# Mutating a Minibinder Against the Type III Secretion Chaperone SycN

The target is the type III secretion chaperone SycN from Paracoccaceae, possibly one domain of it.

Target sequence: MSRLGNAAKSTISQFAGTLGLTARESEDGSFGFDFSETGRLTVMPDSEGRHVLVSITRRTMLDGVVALARLAAMAGPLPDGRMVQAGLTSTDQPVLVIALPDQDFSVPTLDRALNDLRAIYDSLGF

The binder is a 63-residue minibinder.

Starting design, the first baseline: MRFEIQFFLFFTGFPDPKEGAREQRKILQENIDKIAREQGIDPEELREIQDDIFDRLEDVLSQ

A model of the two together, with the target as the first chain:
């Protein structure tokens, strides 16, 4: 399984530092951050190592498939060519993911991705 | 983390959500061996998970 390259890890560490946090890599190569309002942010490589996957999960009282249906209706290609997708975790909780090309992964683009995914959740009341 | 996120889909760009779900199901199932390999799970197990979720999704979208 792919792991994030040193440039991407440096980006994540810089991002964490702007928030007063420390970036810690999990055993699977992902990085996670828990935010009280946004939810859990996870950053990981795709299986081919060409993209960085930025995901947000939020807990919901909704049935997982109901949540998925609502999120998927807001997911899809963005005007700038990025792709937002919806899914479920193994615990039946919703997740939104956006893939960033590795060469475009930076603190500003990570922050923009975070805000774009947050906006979808917020618009649906999650 | 291997089974944490089961699959991803979207409905924007389809004529309606039910058609979106059917087309996304077709794409995922046509690529089931590749997806299962990337996630490190048995393709038959992944198919069962996908079938369950898509059957439930079809029910929700029929409301």
């Amino acid at each position: 399984m792919s792991r994030l390259g040193n440039a991407a890890k440096s980006t994540i560490s810089q991002f964490a530092g702007t928030l007063g946090l420390t970036a810690r890599e999990s055993e699977d190569g992902s990085f996670g951050f828990d935010f009280s309002e946004t939810g859990r942010l996870t950053v990981m490589p795709d299986s081919e190592g060409r993209h960085v996957l930025v995901s947000i999960t939020r807990r919901t009282m909704l049935d997982g498939v109901v949540a998925l249906a609502r999120l998927a209706a807001m997911a899809g290609p963005l005007p700038d060519g990025r792709m937002v997708q919806a899914g479920l975790t193994s615990t039946d909780q919703p997740v939104l993911v956006i893939a960033l090309p590795d060469q475009d992964f930076s603190v500003p683009t990570l922050d923009r991705a975070l805000n774009d995914l947050r906006a979808i959740y917020d618009s649906l009341g999650f | 983390m291997r089974f944490e996120i089961q699959f991803f889909l979207f409905f924007t760009g389809f004529p309606d959500p039910k058609e979106g779900a059917r087309e996304q199901r077709k794409i995922l199932q046509e690529n089931i061996d590749k997806i299962a390999r990337e996630q490190g799970i048995d393709p038959e197990e992944l198919r069962e998970i996908q079938d369950d979720i898509f059957d439930r999704l079809e029910d929700v979208l029929s409301q």

Every structure and every outcome below is computed, not measured, so all that is said about binding is a prediction.

## 1. F8L and R56F

Are F8L, in the binder's first strand, and R56F, in its second helix, favourable or unfavourable for binding when made together?

Unfavourable, and by a large margin in the prediction; the starting design remains the baseline. There, F8 lies against the target's Q85 and V97, while R56 forms salt bridges with the target's D63 and D92 and rests on V65. With both mutations the model settles on no reliable docking, so the new contacts can't be read. One likely cost is the arginine's positive charge, which phenylalanine cannot replace beside two acids.

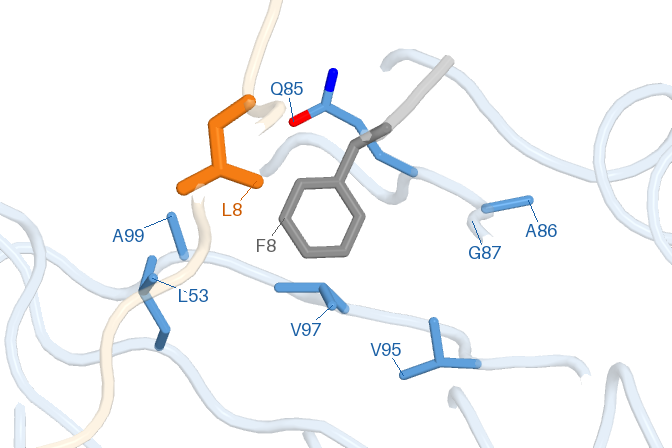
F8L, with the old side chain in gray, the new one in orange and target residues including Q85 and V97 in blue, the variant being laid onto the earlier design's pose. These views use one predicted model apiece and draw its polar contacts as dashes; some don't hold up in repeat predictions, and the text doesn't count them.

## 2. F11I and T12L

What effect do F11I and T12L, neighbours in a binder loop, have on affinity for the target?

Predicted affinity decreases, so neither mutation is kept. F11 packs against the target's A69, A72 and A73, and I11 loses A69 while keeping the backbone pairing with A72. T12 uses its side chain to hydrogen-bond the backbone of A75. L12 gives that up, though it keeps its own backbone pairing there and gains contact with M74 and G76. The lost polar contact may matter, but the pair cannot show which mutation does the harm.

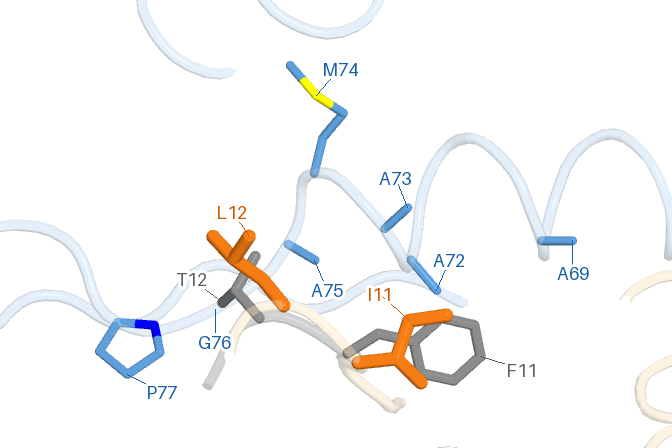
F11I and T12L beside the target's A69, A72, A73, M74, A75, G76 and P77.

## 3. E38L and R56Y

Suppose we introduce E38L in the first helix and R56Y in the second. What happens to binding?

Binding drops sharply in the prediction, and the baseline stays put. E38 hydrogen-bonds the target's S47 but also sits close to E48, a like charge. R56 holds its salt bridges to D63 and D92. Once more the variant gives no dependable docked structure. Tyrosine is polar but uncharged, so it cannot restore those salt bridges, a plausible part of the loss. The share due to E38L stays unknown.

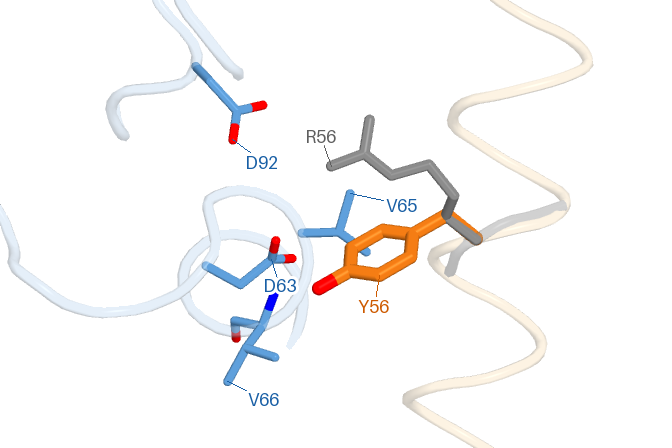
R56Y near the target's D63, V65, V66 and D92, with the variant laid onto the earlier design's pose.

## 4. F11L

Is F11L, made alone in the binder's loop, favourable or unfavourable for binding?

Neither; it looks neutral in the prediction, and the baseline carries on with F11. The leucine keeps the backbone pairing with the target's A72 and still packs there, but no longer reaches A69 or A73. Elsewhere, the binder's Q6 picks up contact with S90. Leucine is also greasy, which may be why this surface of small alanines accepts it.

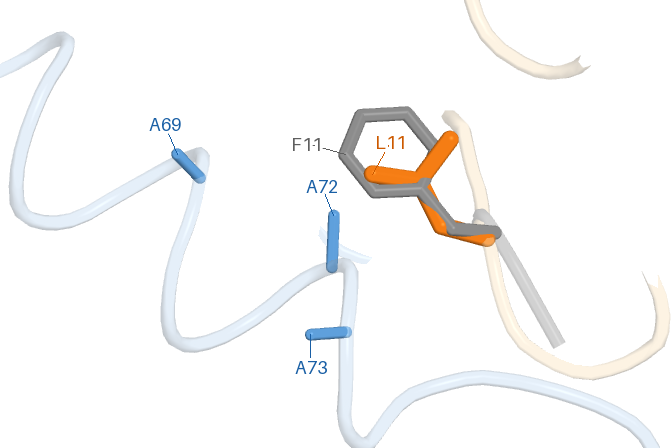
F11L beside the target's A69, A72 and A73.

## 5. Q6Y

What does Q6Y, in the first strand, do to the binder's affinity for the target?

Affinity increases in the prediction, and Y6 joins the baseline. Q6 meets the target only through its backbone, paired with L88. In the new model that pairing is not registered, but the tyrosine side chain packs on S90. The binder's F7 also loses its contact with L68. The gain probably comes from a large aromatic side chain that covers surface the glutamine left open.

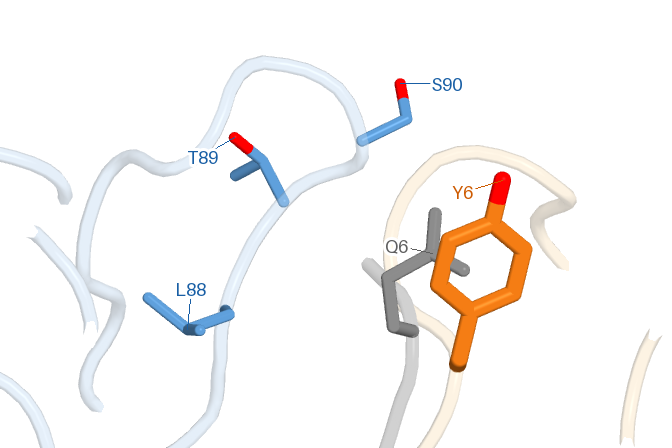
Q6Y beside the target's L88, T89 and S90.

## 6. F10R

We plan to introduce F10R in the loop that follows the first strand. What happens to binding?

It falls steeply in the prediction, so F10 stays in the baseline. F10 packs against the target's A75, G76, P77 and M83. R10 still touches all of these except P77, yet the neighbouring T12 loses its backbone pairing with A75 and its contact with M74. The likeliest reason is that a positive charge is poorly suited to this largely nonpolar patch.

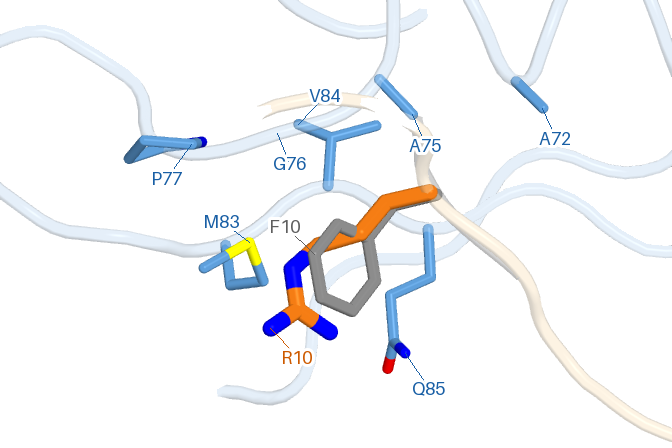
F10R near the target's A72, A75, G76, P77, M83, V84 and Q85.

## 7. F8N and F10A

Would F8N in the strand and F10A in the loop, taken together, be favourable for binding?

They are strongly unfavourable in the prediction, and neither is adopted. F8 packs on the target's Q85, A86 and V97, of which N8 keeps only Q85. F10 shrinks to an alanine that touches A75 alone. T12 again loses its backbone pairing with A75, along with its packing there and on M74. Replacing two large aromatics with smaller side chains probably uncovers too much greasy surface, though the two losses can't be told apart.

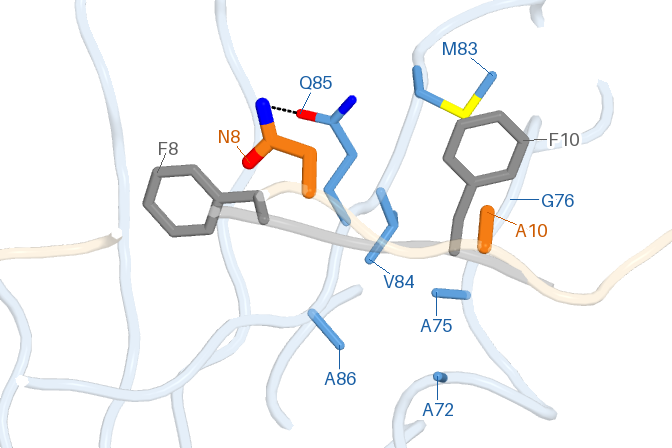
F8N and F10A beside target residues including A75, G76, M83, Q85 and A86.

## 8. R2I and T12L

How do R2I, near the start of the chain, and T12L, in the later loop, affect affinity?

Predicted affinity decreases, and the baseline is unchanged. R2 packs on the target's M44, whereas I2 finds no lasting partner. L12 gains contact with A73 and G76 and keeps its backbone pairing with A75, but the threonine's side-chain hydrogen bond to the backbone of A75 is gone. As before, extra greasy contact may not repay a lost polar one, and R2I may share the blame.

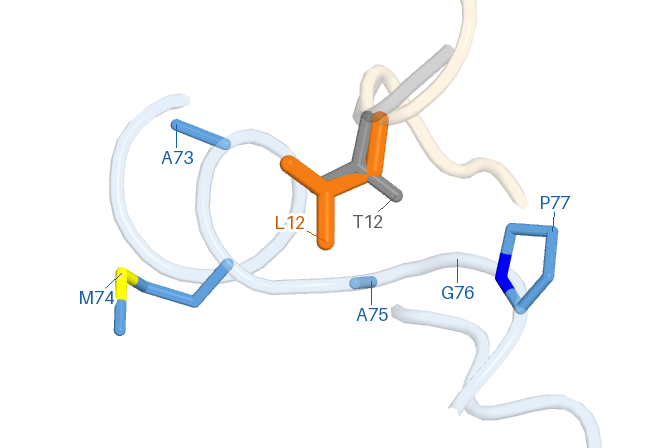
T12L beside the target's A73, M74, A75, G76 and P77.

## 9. E38A

What happens to binding if E38A is introduced in the first helix?

Binding decreases greatly in the prediction, so E38 is retained. This may surprise, because the mutation removes a negative charge near the target's E48. A38 makes only slight contact with S47. Elsewhere, F11 gains A69 while T12 loses its packing on M74 and A75. These modest shifts do not explain so large a drop.

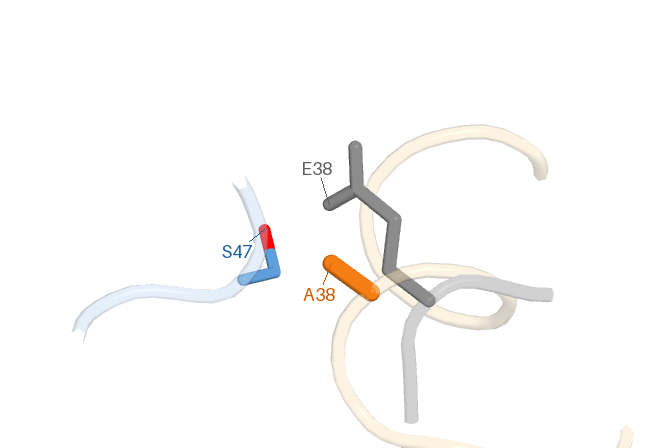
E38A beside the target's S47.

## 10. Y6D

Now take the tyrosine at position 6 of the baseline: is Y6D favourable or unfavourable?

Very unfavourable in the prediction; Y6 stays. D6 exchanges the tyrosine's packing on the target's S90 for a hydrogen bond to the same residue. The whole binder also shifts, and E4 loses its backbone pairing with S90, F8 its contact with Q85, and F10 its contact with A75. A small, charged side chain is probably a poor stand-in for a broad aromatic one here.

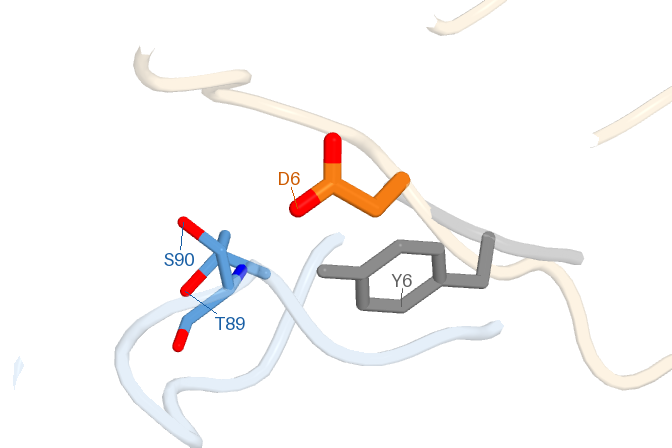
Y6D beside the target's T89 and S90.

## 11. F8S and R56K

What effect do F8S in the strand and R56K in the second helix have on affinity?

Affinity decreases in the prediction, and the baseline holds. S8 hydrogen-bonds the target's Q85 but no longer touches A86 or V97. K56 still packs on V65, yet the salt bridges to D63 and D92 vanish even though lysine is also positive. Some contacts appear elsewhere, including F7 on L68 and L9 on A72, while V60 leaves V66. Serine's small size is one probable cost; lysine's part cannot be separated.

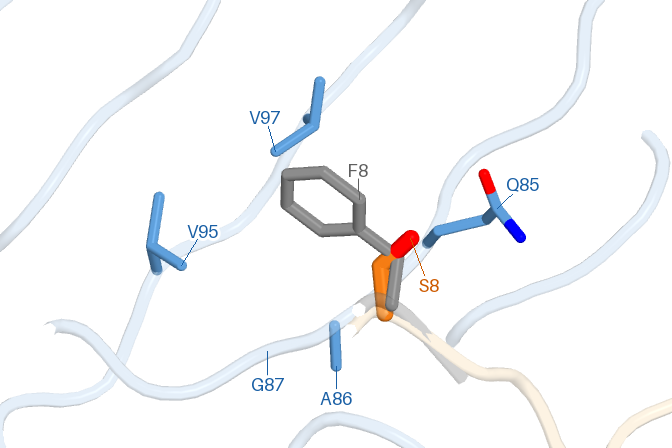
F8S beside the target's Q85, A86, G87, V95 and V97.

## 12. R2W

Suppose the loop residue R2 becomes tryptophan, R2W. What happens to binding?

Binding decreases in the prediction, so R2 is kept. The contacts would not lead us to expect this: W2 still packs on the target's M44 and adds L53, and the binder's L9 gains A72. Nothing listed as lost accounts for the result, and it is best left unexplained.

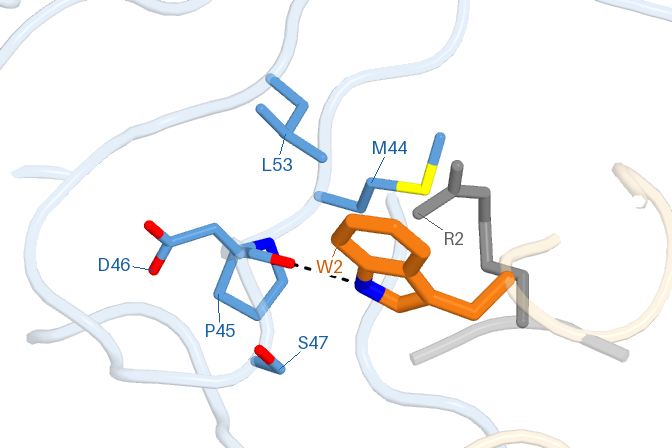
R2W beside the target's M44, P45, D46, S47 and L53.

## 13. F10A and R56E

Are F10A in the loop and R56E in the second helix favourable together?

They are unfavourable by a wide margin in the prediction, and the baseline stands. A10 keeps only A75 of the aromatic's four target partners. E56 still packs on V65, but it replaces the salt bridges to D63 and D92 with a negative charge close to D63. New contacts from F3 and E4 do not rescue the design. Repulsion between like charges is a likely contributor, alongside the smaller side chain at position 10.

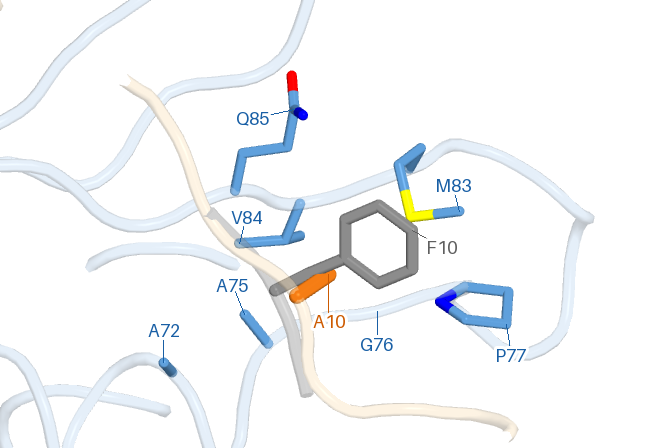
F10A near target residues including A75, G76, P77 and M83.

## 14. F3P and T12R

How do F3P, near the start of the chain, and T12R, in the later loop, change affinity?

Affinity increases in the prediction, and both mutations enter the baseline. F3 makes only glancing contact with the target's S90, while P3 packs on T42. The binder's first residues also engage: the backbone of M1 bonds to S26, and that of R2 to D28 and S30. R12 keeps its packing on M74 and A75 and its backbone pairing with A75. Proline's stiffness may help to place the chain's start, but the gain belongs to the pair.

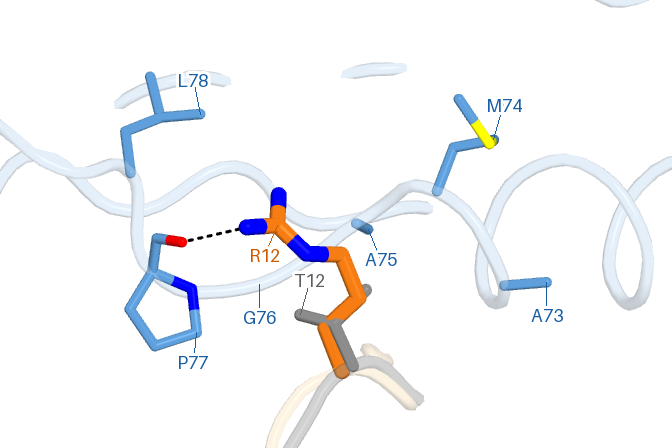
T12R beside the target's A73, M74, A75, G76, P77 and L78.

## 15. R2W, on the new baseline

We try R2W again, now with P3 and R12 present. What happens to binding?

Binding stays about level in the prediction, so R2 remains. W2 keeps the backbone hydrogen bonds to the target's D28 and S30. It gives up the arginine's side-chain bonds to the backbones of S2 and D28, and packs instead on a broad patch that includes T42, V43, M44 and L53. Aromatic coverage may roughly balance the lost polar contacts.

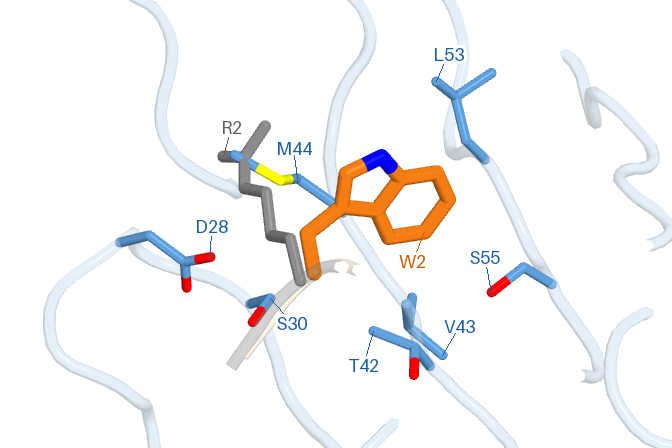
R2W beside the target's D28, S30, T42, V43, M44, L53 and S55.

## 16. F7V and E38Q

Is the pair F7V, in the first strand, and E38Q, in the first helix, favourable or unfavourable?

Favourable in the prediction, and both are carried forward. F7 only grazes the target's A86, G87 and L88, while V7 packs on G87 and L88. Q38 packs on S47, where E38 made slight contact. R2 gains a side-chain bond to the backbone of P45, and K34 a salt bridge with E48. Glutamine may help by dropping the negative charge near E48 while staying long and polar, but the two mutations are not tested apart.

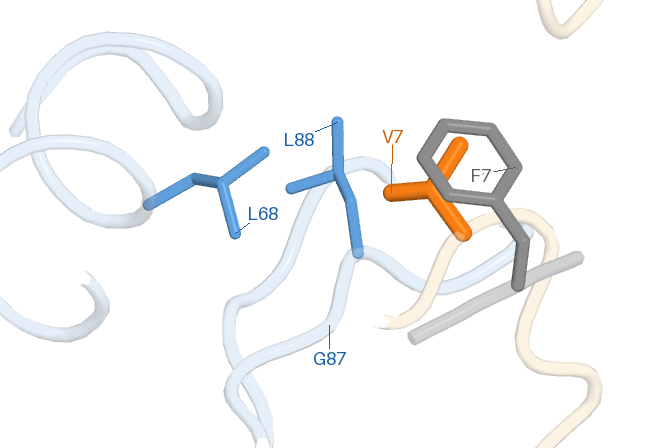
F7V beside the target's L68, G87 and L88.

## 17. R2S and L9V

What do R2S, near the chain's start, and L9V, in the first strand, do to affinity?

There is no discernible effect in the prediction, and the baseline keeps R2 and L9. S2 retains the backbone bonds to the target's D28 and S30 and adds side-chain bonds to both, but loses M44 and the backbone of P45. V9 keeps L68 and its backbone pairing with A86, but not A72. Serine's polarity may offset its small size.

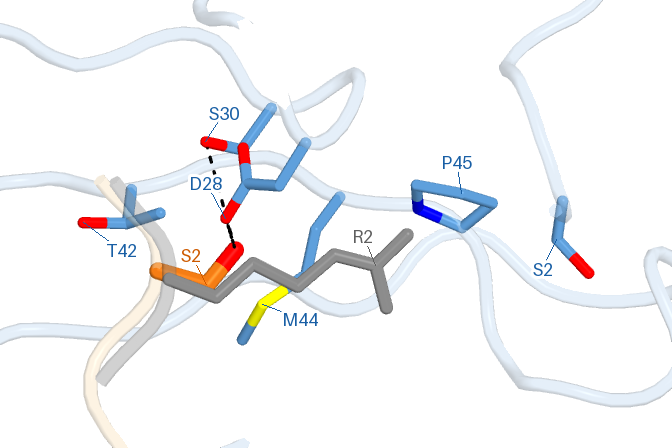
R2S near target residues including D28, S30, M44 and P45.

## 18. M1T and Y6R

If M1T at the first residue and Y6R in the strand are introduced together, what happens to binding?

Binding falls dramatically in the prediction, and neither is kept. In the baseline, M1's backbone bonds to the target's S26, while Y6 pairs with L88 and packs on T89 and S90. The variant yields no trustworthy docking. Losing the aromatic at position 6 is a probable factor; M1T's share is unclear.

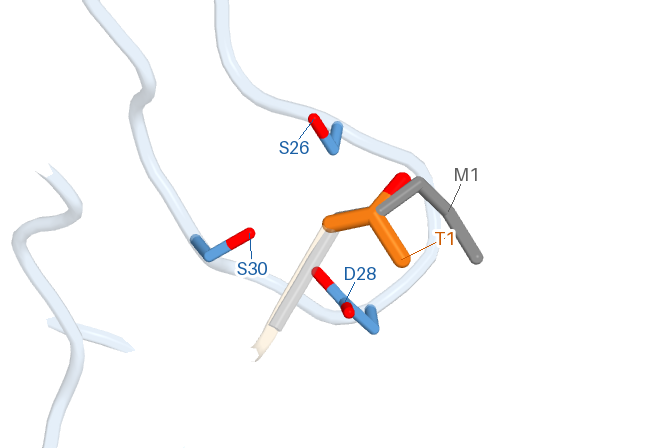
M1T beside the target's S26, D28 and S30.

## The final design

The best design is the baseline from step 16, which carries F3P, Q6Y, F7V, T12R and E38Q. It is predicted to be far better than the start.

Final design: MRPEIYVFLFFRGFPDPKEGAREQRKILQENIDKIARQQGIDPEELREIQDDIFDRLEDVLSQ

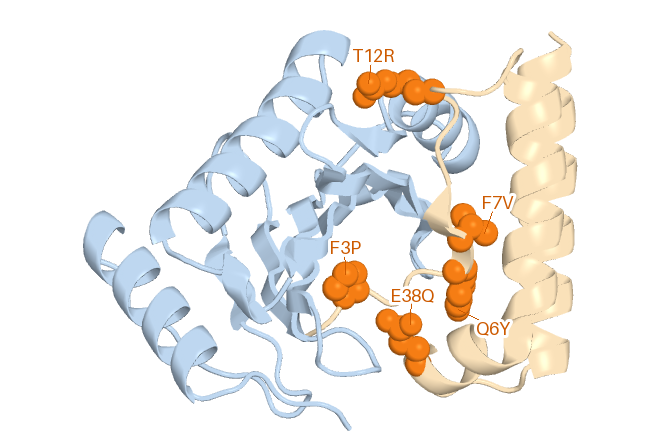
The whole final complex, with the target in pale blue, the binder in pale orange, and the side chains that differ from the start as orange spheres.

## What this target wants from a binder

The predictions favor a large aromatic at position 6, against the target's T89 and S90: tyrosine beats glutamine, and aspartate alone is very costly. They also favor phenylalanine at position 10, on the patch formed by A75, G76, P77 and M83. Arginine fails there by itself, and alanine fails in two pairs.

Phenylalanine at position 8 and arginine at 56 look worth keeping, with more doubt, since every replacement was tested alongside another mutation. At 56, the salt bridges to D63 and D92 favor arginine, and an acid there is best avoided.

Position 11 needs a greasy side chain and accepts leucine. Position 12 appears better with arginine than leucine, though only in pairs. Near E48, a long, neutral, polar glutamine at 38 belongs to a winning pair, while alanine alone does badly. Proline at 3 and valine at 7 also arrive in winning pairs, so their own worth is unsettled. Position 2 is forgiving once the chain's start engages D28 and S30 through its backbone.